# Recognizing two phenylalanines among acidic residues on Tbd_1846

This site on Tbd_1846, a nucleotide-binding protein from Thiobacillus denitrificans, poses a mixed chemical problem. Two phenylalanine rings lie among aspartates and glycine-containing loops. A partner has to cover nonpolar surface without stranding the neighbouring carboxylates and backbone groups, which need hydrogen bonds when they lose water.

Target sequence: MPSFDIVSEVDKQEVRNAIDQVNKEVSTRFDFKGSDARVEQSDYALTVYADTDFQLDQVQDILSQKLSKRGVDVKCLDTGNVEKVSGNKVKRSVTVKTGVGTELAKKIVKCIKDSKLKVQASIQGETVRVSGAKRDVLQETIALVKKSVSDFPLQYQNFRD

Starting minibinder, 63 residues: ENLFKELYKAFERLRKAGNRNPADFRRVAEEFVKENKEKLSPEEQAEFYEYADKMYEYLLKKQ

Every structure and outcome here comes from computation, with no assay behind it.

Initially, the binder's Phe4, Leu40, Glu44 and Glu47 surround target Phe30, while its Tyr8, Tyr51, Lys54, Met55 and Tyr58 meet target Phe54. Each variant carries replacements in the binder and is compared with the baseline, the best design so far.

## The amino terminus, the first helix and their neighbours

Following replacement of Phe4 with Val and Lys5 with Ala, predicted binding is essentially unaltered. Valine still touches target Phe30 and Asp31, while alanine gives up a hydrogen bond to the target's Gly87 backbone. Binder Asn2 trades its bond to target Asp51 for others, which may compensate. The baseline stays.

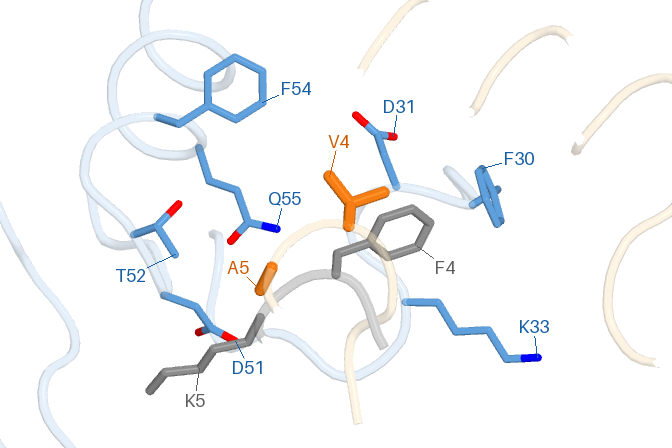
Binder Phe4 to Val and Lys5 to Ala near target Phe30, Asp31 and Thr52, with old side chains gray, new ones orange and target residues blue. Dashes in these pictures mark polar contacts in a single prediction; only those that persist from model to model count as bonds in the text.

The variant combining Asn2 to Gln and Lys5 to Arg has lower predicted affinity. In the amino-terminal loop, glutamine bonds to the target's Asp31 backbone instead of its Gly34 and Asp51. Arginine keeps the bond to target Gly87 but approaches target Lys89, so charge repulsion may contribute.

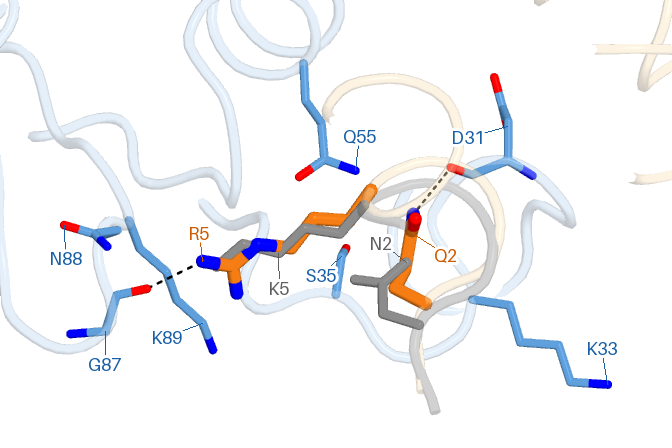
Binder Asn2 to Gln and Lys5 to Arg, with target Asp31, Gly87 and Lys89.

When introduced together, Phe4 to Pro and the third-helix replacement Tyr51 to Met impair modelled binding. Both new residues touch target Phe30, but proline leaves target Asp31, methionine leaves target Phe54, and the binder shifts. Proline lacks an amide hydrogen and may disturb the first helix, although neither replacement is isolated here.

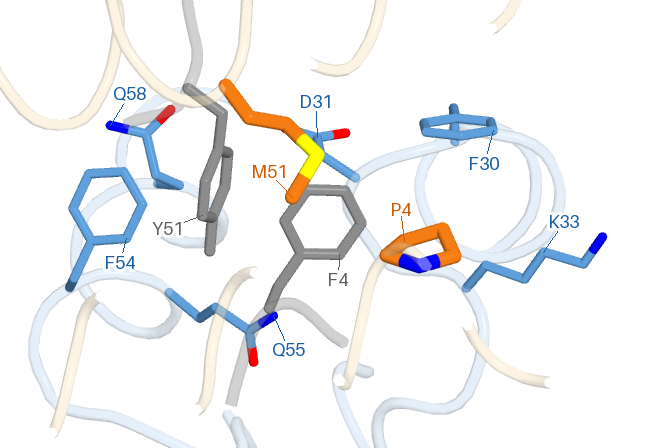
Binder Phe4 to Pro and Tyr51 to Met, with target Phe30, Asp31 and Phe54.

After Tyr8 to Phe and Lys62 to Asn, computed binding is reduced. The ring still rests on target Thr52 and Phe54, but has no hydroxyl to offer target Asp53. That carboxylate also loses its salt bridge to binder Lys62 and its hydrogen bond from binder Tyr58, a plausible cause of the decline.

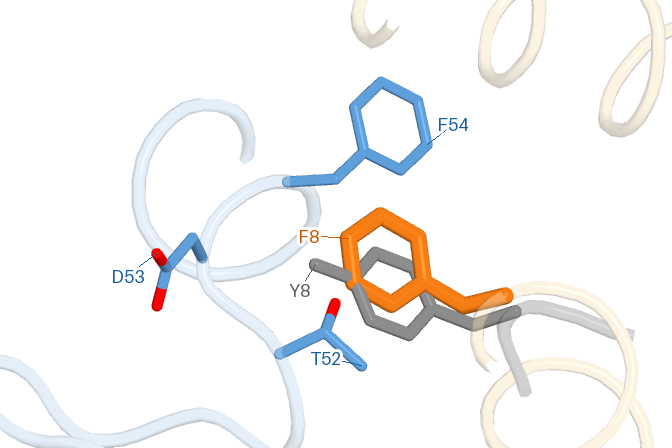
Binder Tyr8 to Phe, with target Thr52, Asp53 and Phe54.

The variant with Lys5 to Ala and Lys62 to Arg has similar predicted affinity and is not retained. Alanine forfeits the bond to target Gly87, while arginine preserves the salt bridge to target Asp53. Binder Tyr8 and Tyr58 release that carboxylate, but Tyr58 finds the target's Asp53 backbone and Asp57, perhaps offsetting the losses.

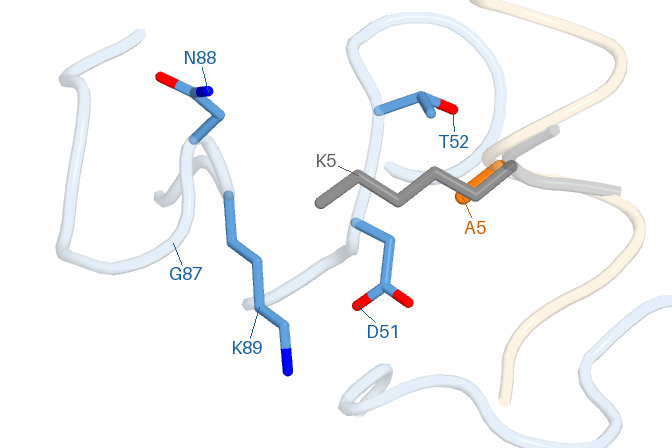
Binder Lys5 to Ala, with target Asp51, Thr52 and Gly87.

## The second and third helices and their connecting loop

Introduced alone, Val28 to Ala impairs predicted binding. Neither side chain makes a lasting contact with the target from this second-helix position, so contacts do not explain the result. The smaller residue may support the binder's fold less well.

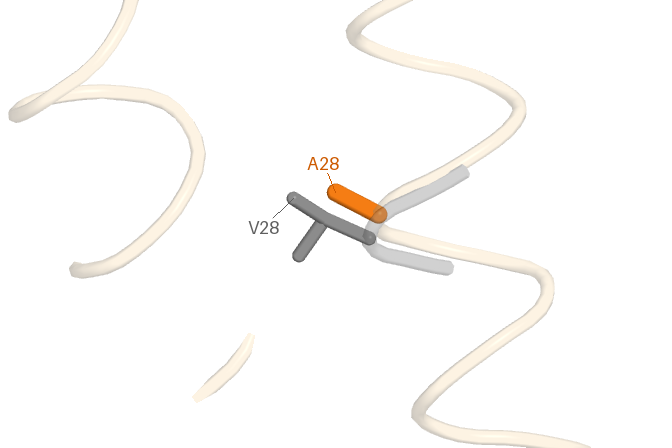
Binder Val28 to Ala, with no target residue close enough to draw.

Following Glu44 to Leu in the third helix, modelled binding weakens. Leucine lies against target Phe30 as glutamate does, but binder Glu47 loses contact with the ring. Greater hydrophobicity beside an aromatic group seems insufficient when neighbouring packing suffers.

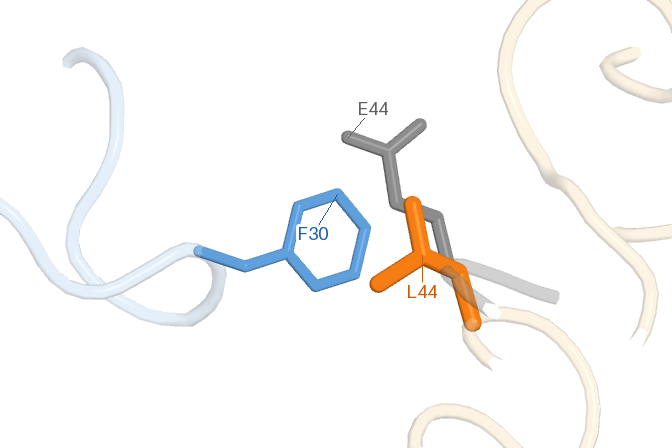
Binder Glu44 to Leu beside target Phe30.

The Tyr58 to Lys variant has lower computed affinity. Lysine still touches target Phe54 and forms a salt bridge with target Asp57, yet target Asp53 loses its bonds to binder positions 8, 58 and 62. The new ion pair apparently cannot repay the loss of that network.

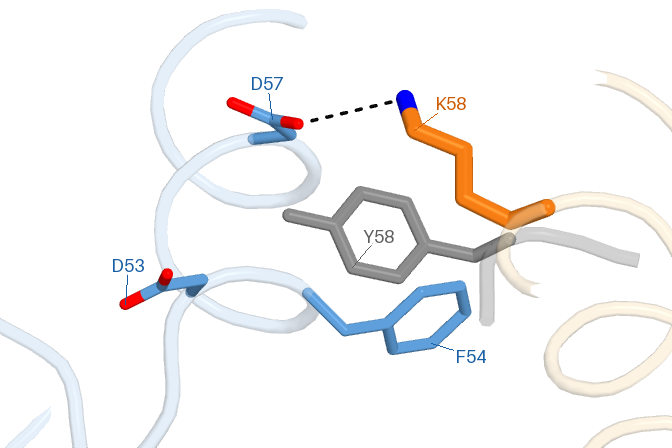
Binder Tyr58 to Lys, with target Asp53, Phe54 and Asp57.

Placed in the loop before the third helix, Leu40 to Met improves predicted binding. Both residues contact target Phe30, and no other contacts change. The longer, unbranched methionine, with its polarizable sulfur, may fit the ring better. This variant becomes the baseline.

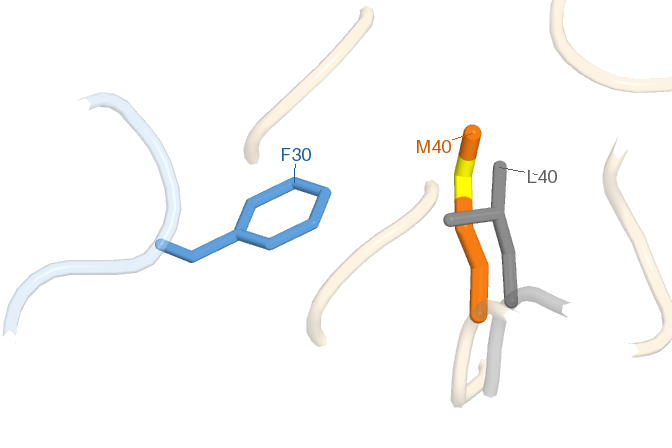
Binder Leu40 to Met beside target Phe30.

After Pro42 to Glu and Lys61 to Arg, expected binding is about the same. These positions lie at opposite ends of the third helix and have no persistent target contact before or after, consistent with their tolerance. Neither replacement is kept.

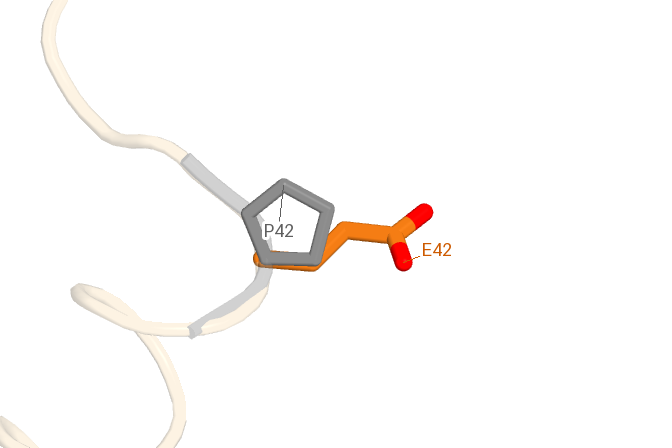
Binder Pro42 to Glu, with no target residue within drawing range.

## From the target's loops to its aromatic rings

The variant pairing Lys5 to Phe with Lys62 to Asn has lower predicted affinity. In the current baseline, Lys5 bonds to the target backbone at Gly87 and Asn88; phenylalanine merely lies against target Asp51 and Thr52. Target Asp53 again loses its salt bridge and both tyrosine hydrogen bonds. This echo of the earlier Asn62 variant suggests, without proving, that the charge matters.

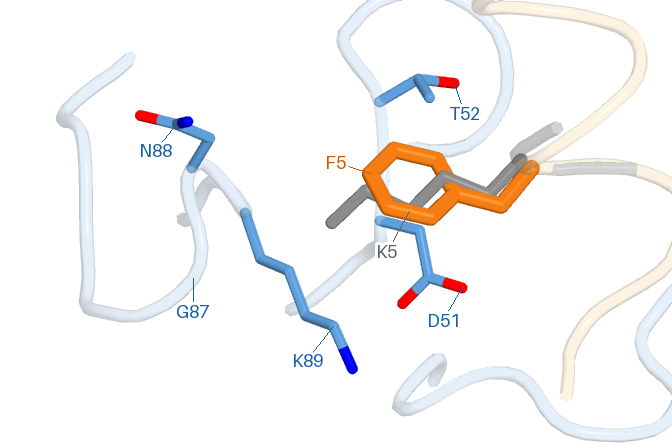
Binder Lys5 to Phe, with target Asp51, Thr52, Gly87 and Asn88.

Introduced together, Lys5 to Ala and Lys61 to Arg impair computed binding. Alanine touches target Asp51 but loses the backbone bonds, and arginine stays out of the interface. Binder Asn2 switches partners, and binder Tyr51 leaves target Phe54. Each replacement has appeared in a neutral pair, so the cause is uncertain.

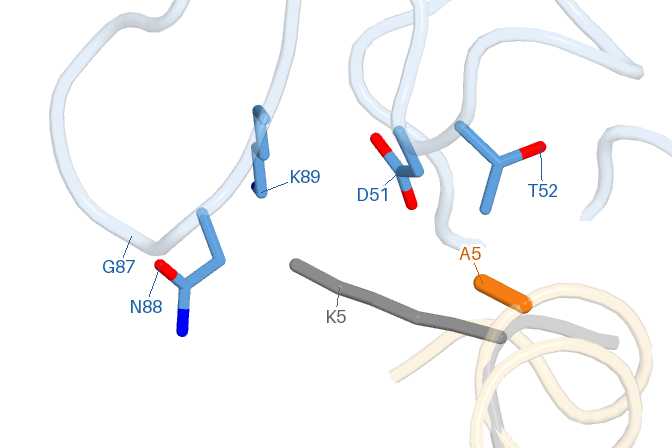
Binder Lys5 to Ala, with target Asp51, Gly87 and Asn88.

Following Phe4 to Lys, predicted binding falls sharply. Lysine still reaches target Phe30 and Asp31, even bonding to the Phe30 backbone, but probably substitutes poorly for a broad nonpolar ring. Elsewhere, binder Asn2 and Lys5 lose contact with target Asp51, and binder Lys54 approaches the like charge of target Arg29.

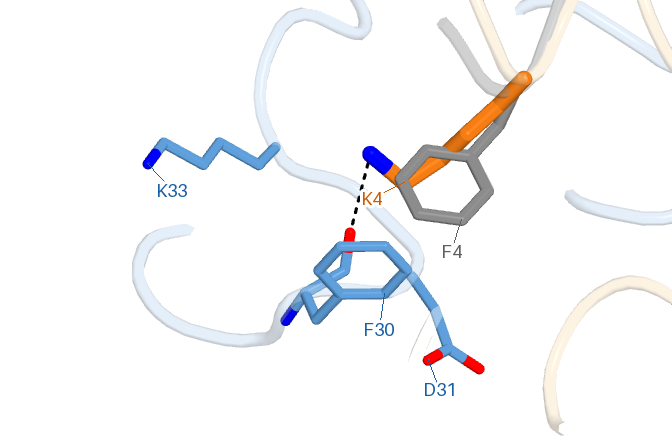
Binder Phe4 to Lys, with target Phe30, Asp31 and Lys33.

The variant carrying only Lys5 to Ala has similar modelled affinity, and the baseline stands. Contact with target Asp51 survives, while the bonds to target Gly87 and Asn88 disappear. They seem dispensable here, perhaps because water replaces them or because binder Asn2 gains bonds to target Asp31, Lys33 and Gln55.

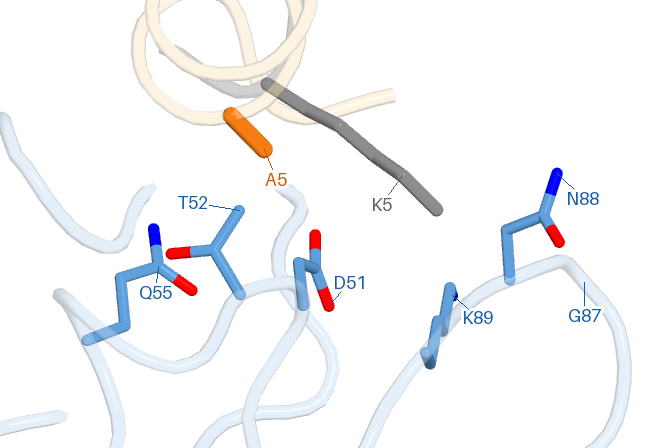
Binder Lys5 to Ala, with target Asp51, Gln55, Gly87 and Asn88.

In combination, Phe4 to Val and Tyr58 to Trp greatly impair predicted binding. Valine only grazes target Phe30 and Asp31. Tryptophan covers target Asp53 and Phe54, but its hydrogen bond goes to target Asp57 in place of Asp53. Because valine is tolerated in the earlier pairing with Ala5, the loss cannot be assigned to it alone.

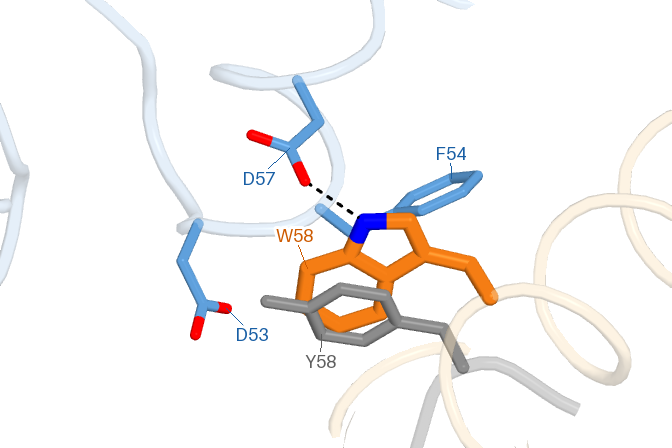
Binder Tyr58 to Trp, with target Asp53, Phe54 and Asp57.

After Phe4 to Ile alone, computed binding is much reduced. Phenylalanine rests against target Phe30 and Asp31, whereas the isoleucine variant cannot be placed reliably, leaving no new contacts to interpret. Hydrophobicity by itself appears inadequate at this position.

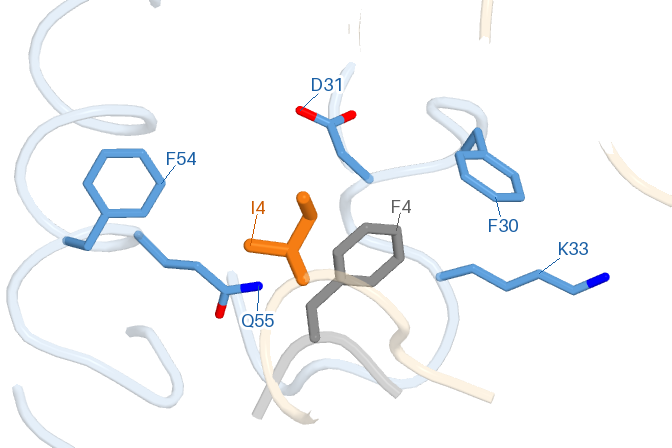
Binder Phe4 to Ile, with target Phe30, Asp31 and Phe54.

## Around target Phe54 and the interface rim

The variant with Tyr51 to Met and Lys54 to Arg has higher predicted affinity, and both replacements enter the baseline. The new side chains touch target Phe54, as the old ones do. A flexible thioether and a flat guanidinium group can each suit an aromatic ring, but their contributions are not separated. Methionine's earlier poor showing alongside Pro4 evidently does not disqualify it.

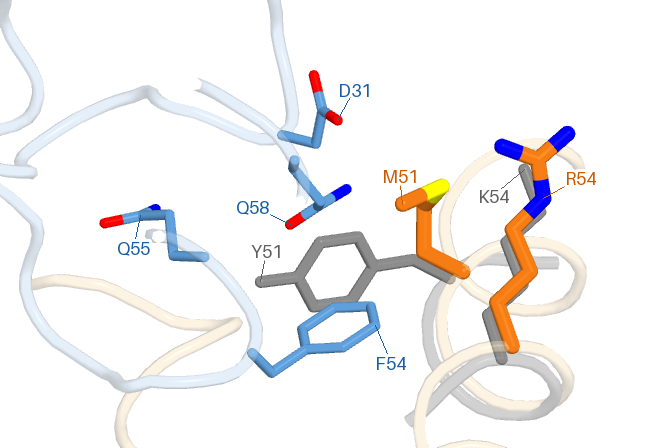
Binder Tyr51 to Met and Lys54 to Arg, with target Asp31, Phe54 and Gln58.

When introduced into this binder, Arg54 to Tyr and Met55 to Leu impair modelled binding. Both positions still meet target Phe54, but hydrogen bonds from binder Tyr58 to target Asp53 and binder Asn2 to target Asp51 vanish, despite gains elsewhere. The less flexible side chains may conform less well around the ring.

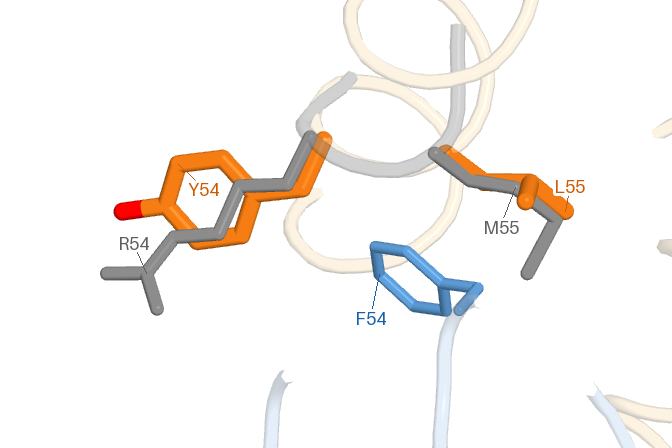
Binder Arg54 to Tyr and Met55 to Leu beside target Phe54.

Following Asn2 to Pro and Glu57 to Arg, predicted binding is enhanced, and both are kept. Proline touches target Gly34 but gives up target Ser35 and Asp51, while binder Lys5 gains a bond to the target's Asn88 backbone. Position 57 has no stable target contact either way. Proline may stiffen the amino terminus, and the charge reversal may suit this acidic site from a distance; neither effect is isolated.

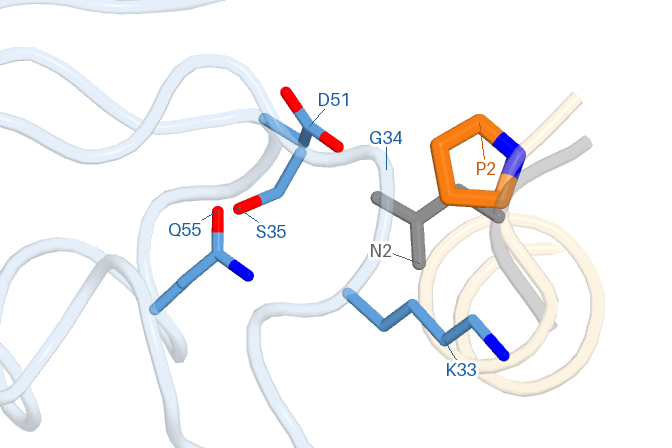
Binder Asn2 to Pro, with target Gly34, Ser35 and Asp51.

## The whole interface

The best design combines Asn2 to Pro, Leu40 to Met, Tyr51 to Met, Lys54 to Arg and Glu57 to Arg. Its predicted binding is far better than that of the starting design, and its interface is modelled with confidence.

Final sequence: EPLFKELYKAFERLRKAGNRNPADFRRVAEEFVKENKEKMSPEEQAEFYEMADRMYRYLLKKQ

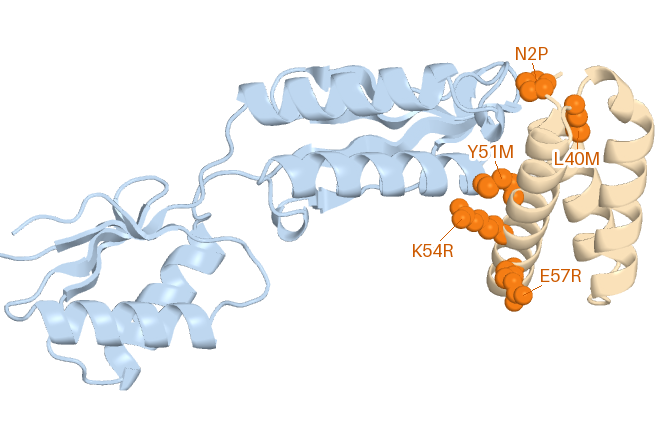
The final complex, with the target pale blue, the binder pale orange and side chains that differ from the start as orange spheres.

At target Phe30, the predictions favor a binder with phenylalanine at position 4, methionine at 40 and glutamate rather than leucine at 44. Around target Phe54, they favor the long, adaptable side chains of binder Met51, Arg54 and Met55 as a set. Target Asp53 appears well served by tyrosine hydroxyls at binder positions 8 and 58 and a positive charge at 62. Toward the binder's edges, Pro2 and Arg57 are favored together, while the hydrogen bonds from Lys5 seem optional.

The predictions argue most strongly against lysine or isoleucine at binder position 4 and against Val4 paired with Trp58. They also disfavor trimming binder Val28 to alanine, and replacements that strip target Asp53 of its polar partners, even when a new salt bridge forms nearby.